The target is the transcriptional activator protein ExsA/VirF from Gammaproteobacteria.

Target sequence: MEFLRSFLQRFGSLLSQLERQEFPAYRLIPFNPFPLLTESIRGLANLLAHDSPPALVQLRVEELLLLLSLGKQGALLMSILRKLSNRQVERLQTFMEAHYLKEWKLNDFAREFGMGLTSFKELFSSVYGTSPKAWISEQRILYAHQLLLNSEMSIADISLESGFSSQSYFTQSYRRRFGCTPNRSRYGKD

Starting minibinder sequence: SDEEEDTEEAIKLLIELEEALDRAQKKADDGDDEKVAAVKKEMLPILKALEDVLIRAYRRELRRQQ

This is the structural model for those sequences.
């Protein structure tokens, strides 16, 4: 699914211009993508049979998607891709809301979402406008702040419940965000 | 419509293919060559199904051009 978003980022604007016939170069030579689609499928099968590098296989999959987008049903295909991309955004937001407090490394978040780390970072930045690390830290600190104000939990327990592996790092992060220590925020001093 | 169904099926098959490729990469990172080969073998039927969809769509288009 992440490759659909990457594809839309790279080609979405161009393909929309084609849809509106704002691309004059296409008026001289009609493009029939079917022979190239057939060749690309056979090439991909050949790559798989010869144990080729995954990067070449990935390029062929993207080529197939682009060729389909340039065909007669390209506008329909693009409509479907945009709907699927929106569903992936919603899926990421739901996943992060459910899991941001887990004591996971970033690679664990990507793995559990079902994506490679690089692709996960790209999707996340596209959706949230910030890095996963920065976003997770901010959300955990906001959650901890609510627990400080609305419960009797110890500072140590709040740190652990908020997904921090070190109370020292939690205290430092909290002070950076709110201007005082967790203890001071709760009790007004010390 | 037949065009919408074919387009949706082609996209679904491409997504399945990319997901299989990602699984094969994870198994390769783990050094499990036997599981890498098994996943790549799973990709061949997906390619066949995709080719069948594309041939069907192409034949329909040819009939319309008459």
């Amino acid at each position: 699914m992440e490759f659909l978003r990457s594809f839309l980022q790279r080609f979405g604007s161009l393909l929309s211009q084609l849809e509106r016939q704002e691309f004059p170069a296409y008026r001289l030579i009609p493009f029939n993508p079917f022979p190239l689609l057939t060749e690309s499928i056979r090439g991909l099968a050949n790559l798989l049979a010869h144990d080729s590098p995954p990067a070449l296989v990935q390029l062929r999959v993207e080529e197939l998607l682009l060729l389909l987008s340039l065909g007669k049903q390209g506008a329909l295909l693009m409509s479907i891709l945009r709907k699927l991309s929106n569903r992936q955004v919603e899926r990421l937001q739901t996943f992060m809301e459910a899991h941001y407090l887990k004591e996971w490394k970033l690679n664990d978040f990507a793995r559990e979402f079902g994506m490679g780390l690089t692709s996960f970072k790209e999707l996340f930045s596209s959706v949230y406008g910030t890095s996963p690390k920065a976003w997770i830290s901010e959300q955990r600190i906001l959650y901890a702040h609510q627990l400080l104000l609305n419960s009797e939990m110890s500072i140590a327990d709040i740190s652990l419940e908020s997904g921090f592996s070190s109370q020292s790092y939690f205290t430092q992060s909290y002070r950076r965000r709110f201007g005082c220590t967790p203890n001071r925020s709760r009790y007004g001093k010390d | 419509s037949d065009e919408e169904e074919d387009t949706e099926e082609a996209i679904k098959l491409l997504i399945e293919l990319e997901e299989a490729l990602d699984r094969a990469q994870k198994k390769a990172d783990d050094g499990d060559d036997e599981k890498v080969a098994a996943v790549k073998k799973e990709m061949l039927p997906i390619l066949k199904a995709l080719e069948d969809v594309l041939i069907r769509a192409y034949r329909r288009e040819l009939r319309r051009q008459q």

All structures and binding effects described here are computed, and none is measured.

## Round 1: Glu3Ser

The predicted change in binding for Glu3Ser is a decrease. Glu3, early in the binder's first helix, rests against target Gln73. Serine may be too short to reach it, but the variant has no reliably modelled pose to confirm this. The starting design remains the parent sequence.

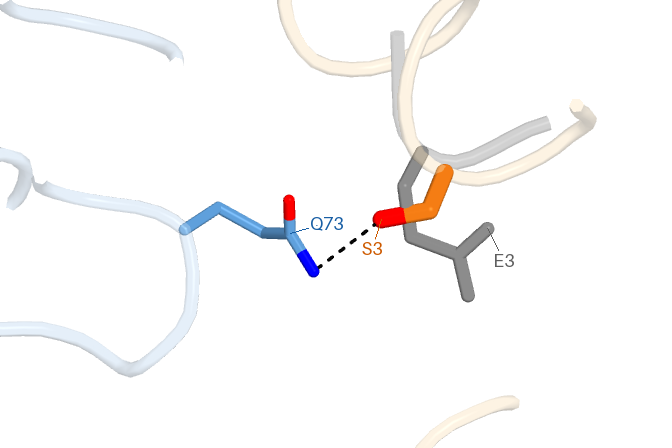
Glu3Ser, with the old side chain in gray, the new one in orange and target Gln73 in blue. Throughout, dashed lines are the polar contacts of just the one model drawn; the text goes by what most predictions agree on, which may be fewer bonds.

## Round 2: Leu21Gln

Leu21Gln makes predicted binding essentially no different. In the first helix, Leu21 touches target Val57 and Gln58, whereas glutamine touches Pro54 and Val57. The trade appears even, and the edit is not kept.

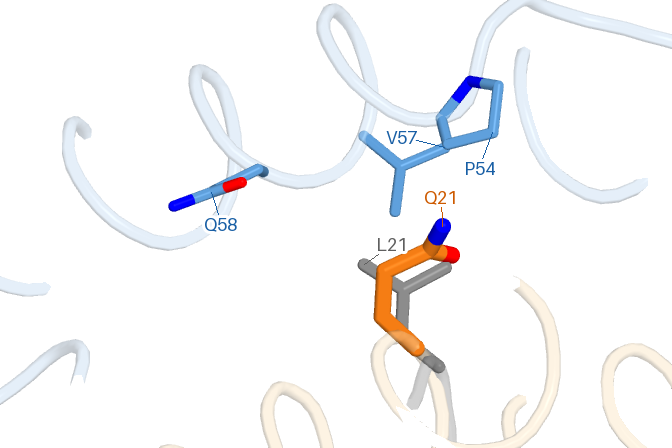
Leu21Gln beside target Pro54, Val57 and Gln58.

## Round 3: Ile11Met

Put simply, Ile11Met is predicted to make the binder stick less tightly. Ile11, in the first helix, sits against the hydrophobic target residues Leu77, Ile80 and Leu81. Flexible methionine may suit this patch less well than compact, branched isoleucine, though its pose is uncertain. Ile11 stays.

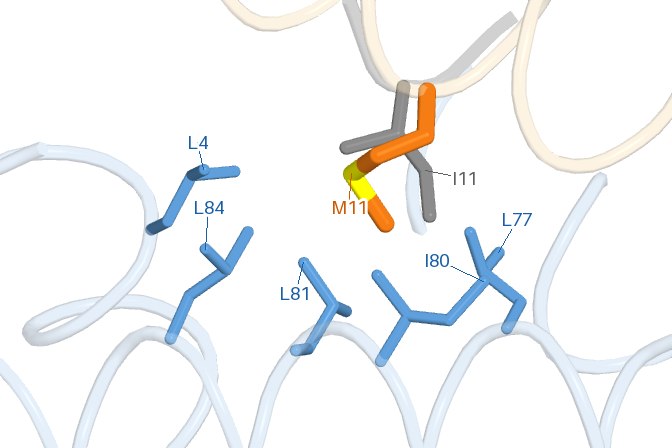
Ile11Met among target Leu4, Leu77, Ile80, Leu81 and Leu84.

## Round 4: Leu17Ala

The Leu17Ala variant has lower predicted affinity than the parent sequence. Leu17, in the first helix, meets target Val61. Alanine probably gives up that hydrophobic contact, although the variant cannot be placed with confidence. Leu17 stays.

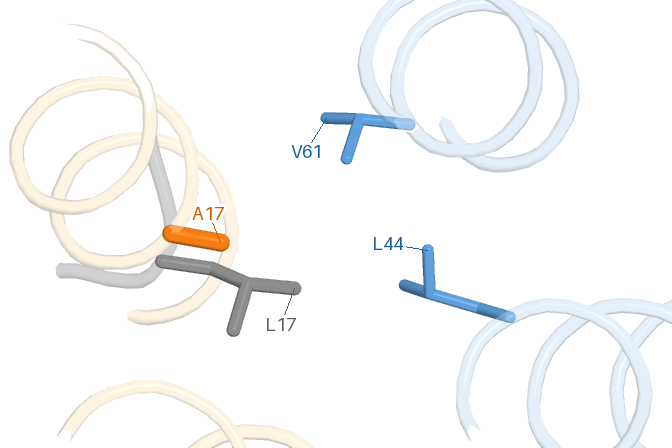
Leu17Ala near target Leu44 and Val61.

## Round 5: Glu3Asp

For the Glu3Asp variant, we'd expect binding to be stronger than the parent sequence's. Aspartate keeps the contact with target Gln73 and adds a hydrogen bond to it. The shorter side chain plausibly positions the carboxylate better, a group that serine lacks altogether. Asp3 is carried forward.

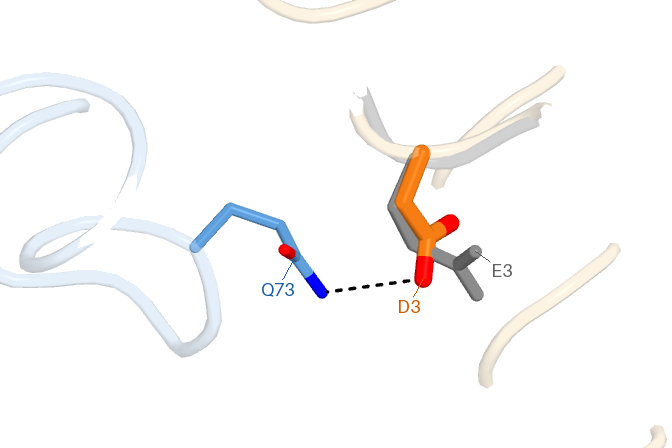
Glu3Asp beside target Gln73.

## Round 6: Leu14Thr

The computed effect of Leu14Thr is a decrease in binding. Leu14, midway along the first helix, contacts target Leu64 and Leu65, while the smaller, more polar threonine reaches only Leu65. Lost hydrophobic contact is a likely cost in this background, and the edit is dropped.

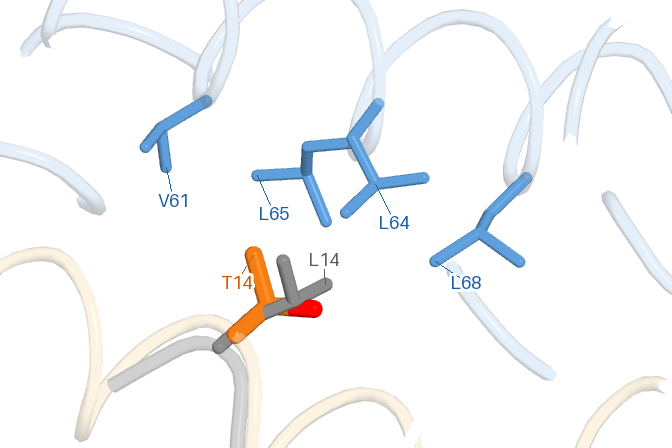
Leu14Thr with target Val61, Leu64, Leu65 and Leu68.

## Round 7: Leu21Gln

Leu21Gln, now alongside binder Asp3, makes predicted binding stronger and is kept. Glutamine retains leucine's contact with target Val57 and loses the one with Gln58, which does not explain the gain. The same edit is neutral in round 2, so its effect may depend on the surrounding sequence.

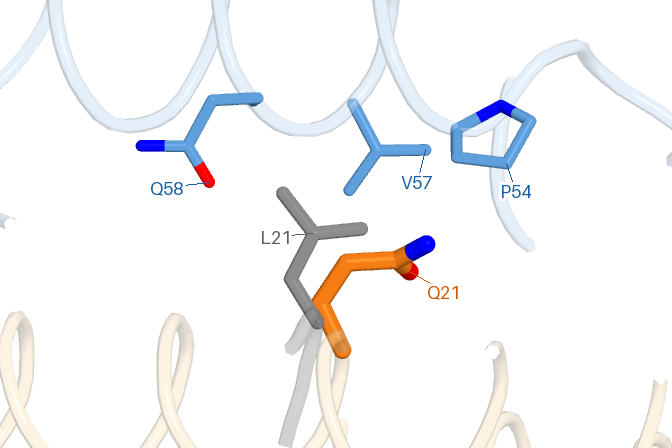
Leu21Gln near target Pro54, Val57 and Gln58.

## Round 8: Asp3Ser/Leu14Ser

In short, Asp3Ser/Leu14Ser is predicted to make the binder hold far less tightly. Ser3 loses the hydrogen bond to target Gln73 and finds no lasting partner. Ser14 touches target Leu77 instead of Leu64 and Leu65. The binder shifts, and its Glu4, Thr7 and Ile11 lose contact with target Leu76, Leu77 and Leu81, respectively. Shrinking two contact residues at once may unsettle the helix, and neither edit is kept.

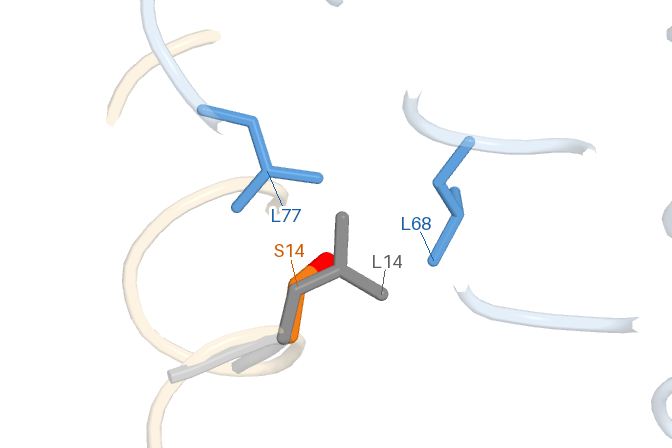
Leu14Ser near target Leu68 and Leu77, with the old binder laid onto the new pose.

## Round 9: Glu18Ile/Ala24Phe

Against the parent sequence, Glu18Ile/Ala24Phe has higher modelled affinity. Both positions lie in the first helix. Glu18 touches only target Phe3, whereas isoleucine reaches Met1, Phe3, Leu4 and Leu65. Ala24 has no consistent partner, whereas phenylalanine lies against target Pro54 and Val57.

Added hydrophobic burial probably outweighs the contacts lost by binder Asp3 and Glu4, including the hydrogen bond to target Gln73. Neither edit can be credited alone, and both are carried forward.

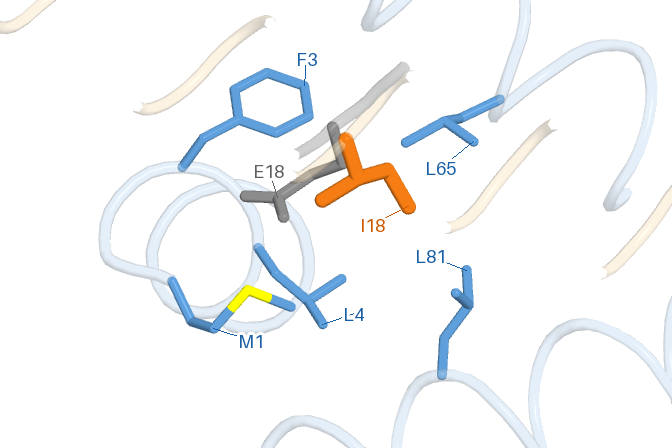
Glu18Ile among target Met1, Phe3, Leu4, Leu65 and Leu81, with the old binder laid onto the new pose.

## Round 10: Glu51Asp

For Glu51Asp, we'd expect binding on par with the parent sequence's. Glu51, in the binder's second helix, touches target Ile41 and forms a salt bridge with Arg42. Aspartate keeps only the Ile41 contact, suggesting that the bridge contributes little. Glu51 stays.

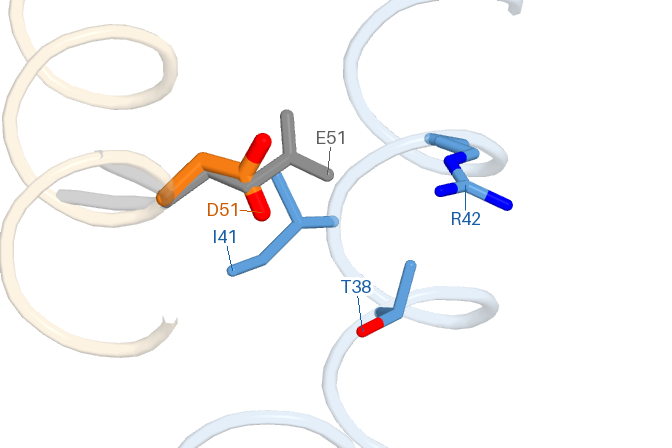
Glu51Asp beside target Thr38, Ile41 and Arg42.

## Round 11: Lys40Arg/Leu44Ile

No real change in binding is predicted for Lys40Arg/Leu44Ile. Both second-helix positions keep touching target Leu48. Arginine moves a hydrogen bond from the backbone of target His50 to that of Ser52 and adds a salt bridge with target Asp51. Isoleucine exchanges target Ala45 for Ala49. These rearrangements seem to balance, and neither edit is kept.

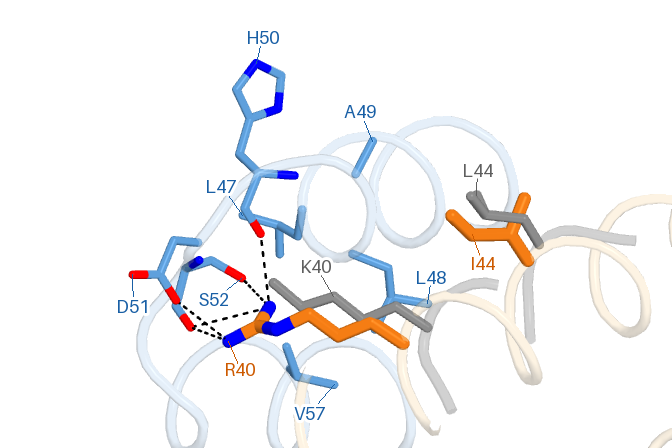
Lys40Arg/Leu44Ile near target Leu48, Ala49, His50, Asp51 and Ser52.

## Round 12: Leu14Thr/Phe24Tyr

Leu14Thr/Phe24Tyr makes modelled binding stronger, and both edits enter the parent sequence. Thr14 keeps leucine's contact with target Leu77 but gives up Leu65 and Leu68. Tyr24 meets target Pro54 and Val57 as phenylalanine does, and binder Ile18 gains target Leu81.

Leu14Thr alone is unfavorable in round 6. Perhaps Ile18 now covers enough of the hydrophobic surface to suit a smaller neighbor, but this round cannot separate the two edits.

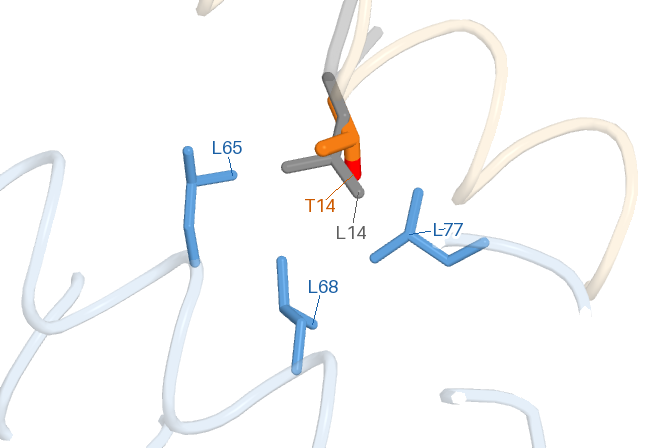
Leu14Thr with target Leu65, Leu68 and Leu77.

## Round 13: Glu19Lys/Leu47Gly

Put simply, Glu19Lys/Leu47Gly is expected to leave the binder sticking much as before. In the first helix, Lys19 settles against target Met1, which glutamate only grazes. In the second, Leu47 contacts target Ile41, Leu44 and Ala45, while glycine merely brushes Ile41. Binder Leu17 picks up target Leu44 and may compensate, but the contacts do not fully explain this tolerance. Neither edit is kept.

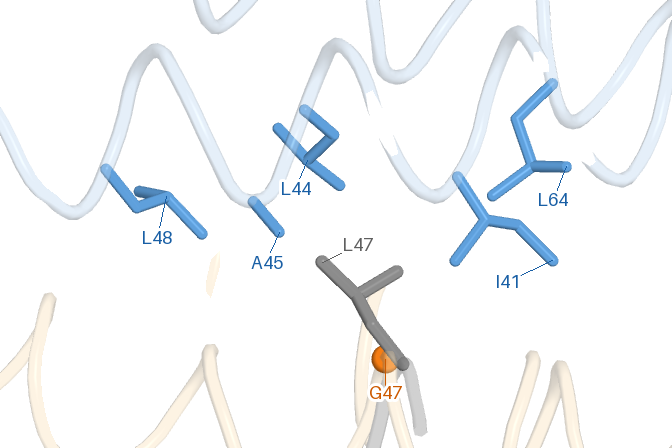
Leu47Gly near target Ile41, Leu44, Ala45, Leu48 and Leu64.

## Round 14: Tyr24Phe/Glu51Asp

The Tyr24Phe/Glu51Asp variant has predicted affinity similar to the parent sequence's and is not adopted. Either ring meets target Pro54 and Val57, and aspartate here preserves both the contact with target Ile41 and the salt bridge with Arg42. The tyrosine hydroxyl seems dispensable, which points indirectly to Thr14 as a contributor in round 12.

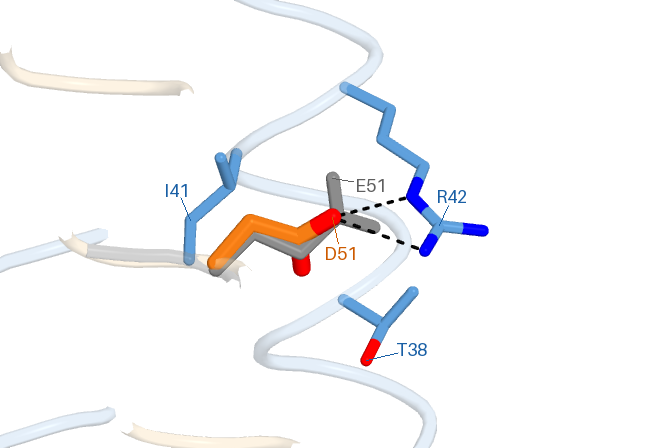
Glu51Asp with target Thr38, Ile41 and Arg42.

## Round 15: Lys35Met/Glu61Asp

For Lys35Met/Glu61Asp, we'd expect binding to roughly match the parent sequence's. In the second helix, neither lysine nor methionine at position 35 engages the target steadily, and either acid at position 61 forms a salt bridge with target Lys72. Binder Ile15 loses target Leu84 without evident cost. Neither edit is kept.

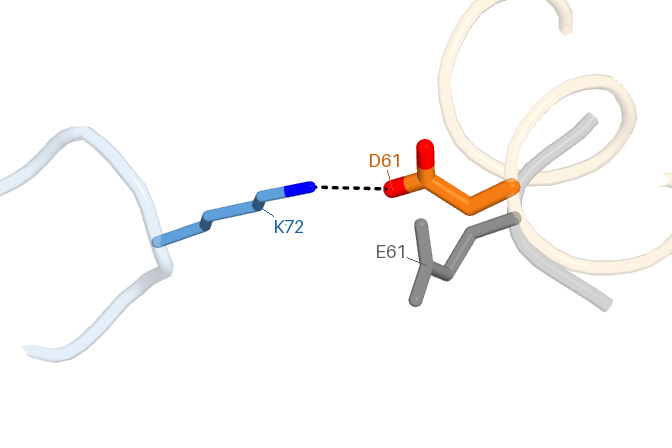
Glu61Asp beside target Lys72.

## What the target wants

The best design comes from round 12 and carries Glu3Asp/Leu14Thr/Glu18Ile/Leu21Gln/Ala24Tyr. Its predicted binding is far stronger than the starting design's, and its interface is modelled with confidence.

Final sequence: SDDEEDTEEAIKLTIELIEAQDRYQKKADDGDDEKVAAVKKEMLPILKALEDVLIRAYRRELRRQQ

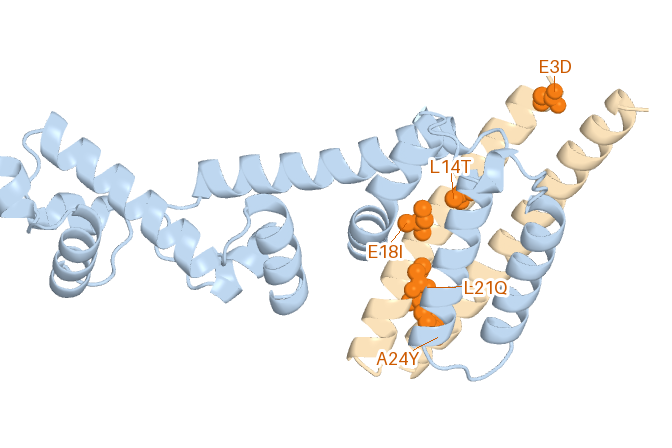
The final complex, with the target in pale blue, the binder in pale orange and side chains that differ from the start as orange spheres.

The predictions favor a largely hydrophobic face spread over two helices. On the first, they favor Ile11 against target Leu76, Leu77 and Ile80, and leucine over alanine at position 17. They also favor pairing Ile18, against target Met1, Phe3, Leu4, Leu65 and Leu81, with an aromatic ring at position 24, against target Pro54 and Val57. Binder Thr14 and Gln21 suit only some backgrounds, and Asp3 helps early but has no steady contact in the final model.

On the second helix, binder Met43, Leu44, Leu47 and Leu50 cover the target from Ile41 to Leu48, while binder Ile55 and Tyr58 meet target Phe34. Basic side chains suit binder position 40 and acidic ones suit 51 and 61, with little predicted preference between those tried.

The predictions argue against methionine at binder position 11, alanine at 17, serine at 3, and shrinking Leu14 while position 18 is still glutamate. Serines at both 3 and 14 carry the largest predicted penalty.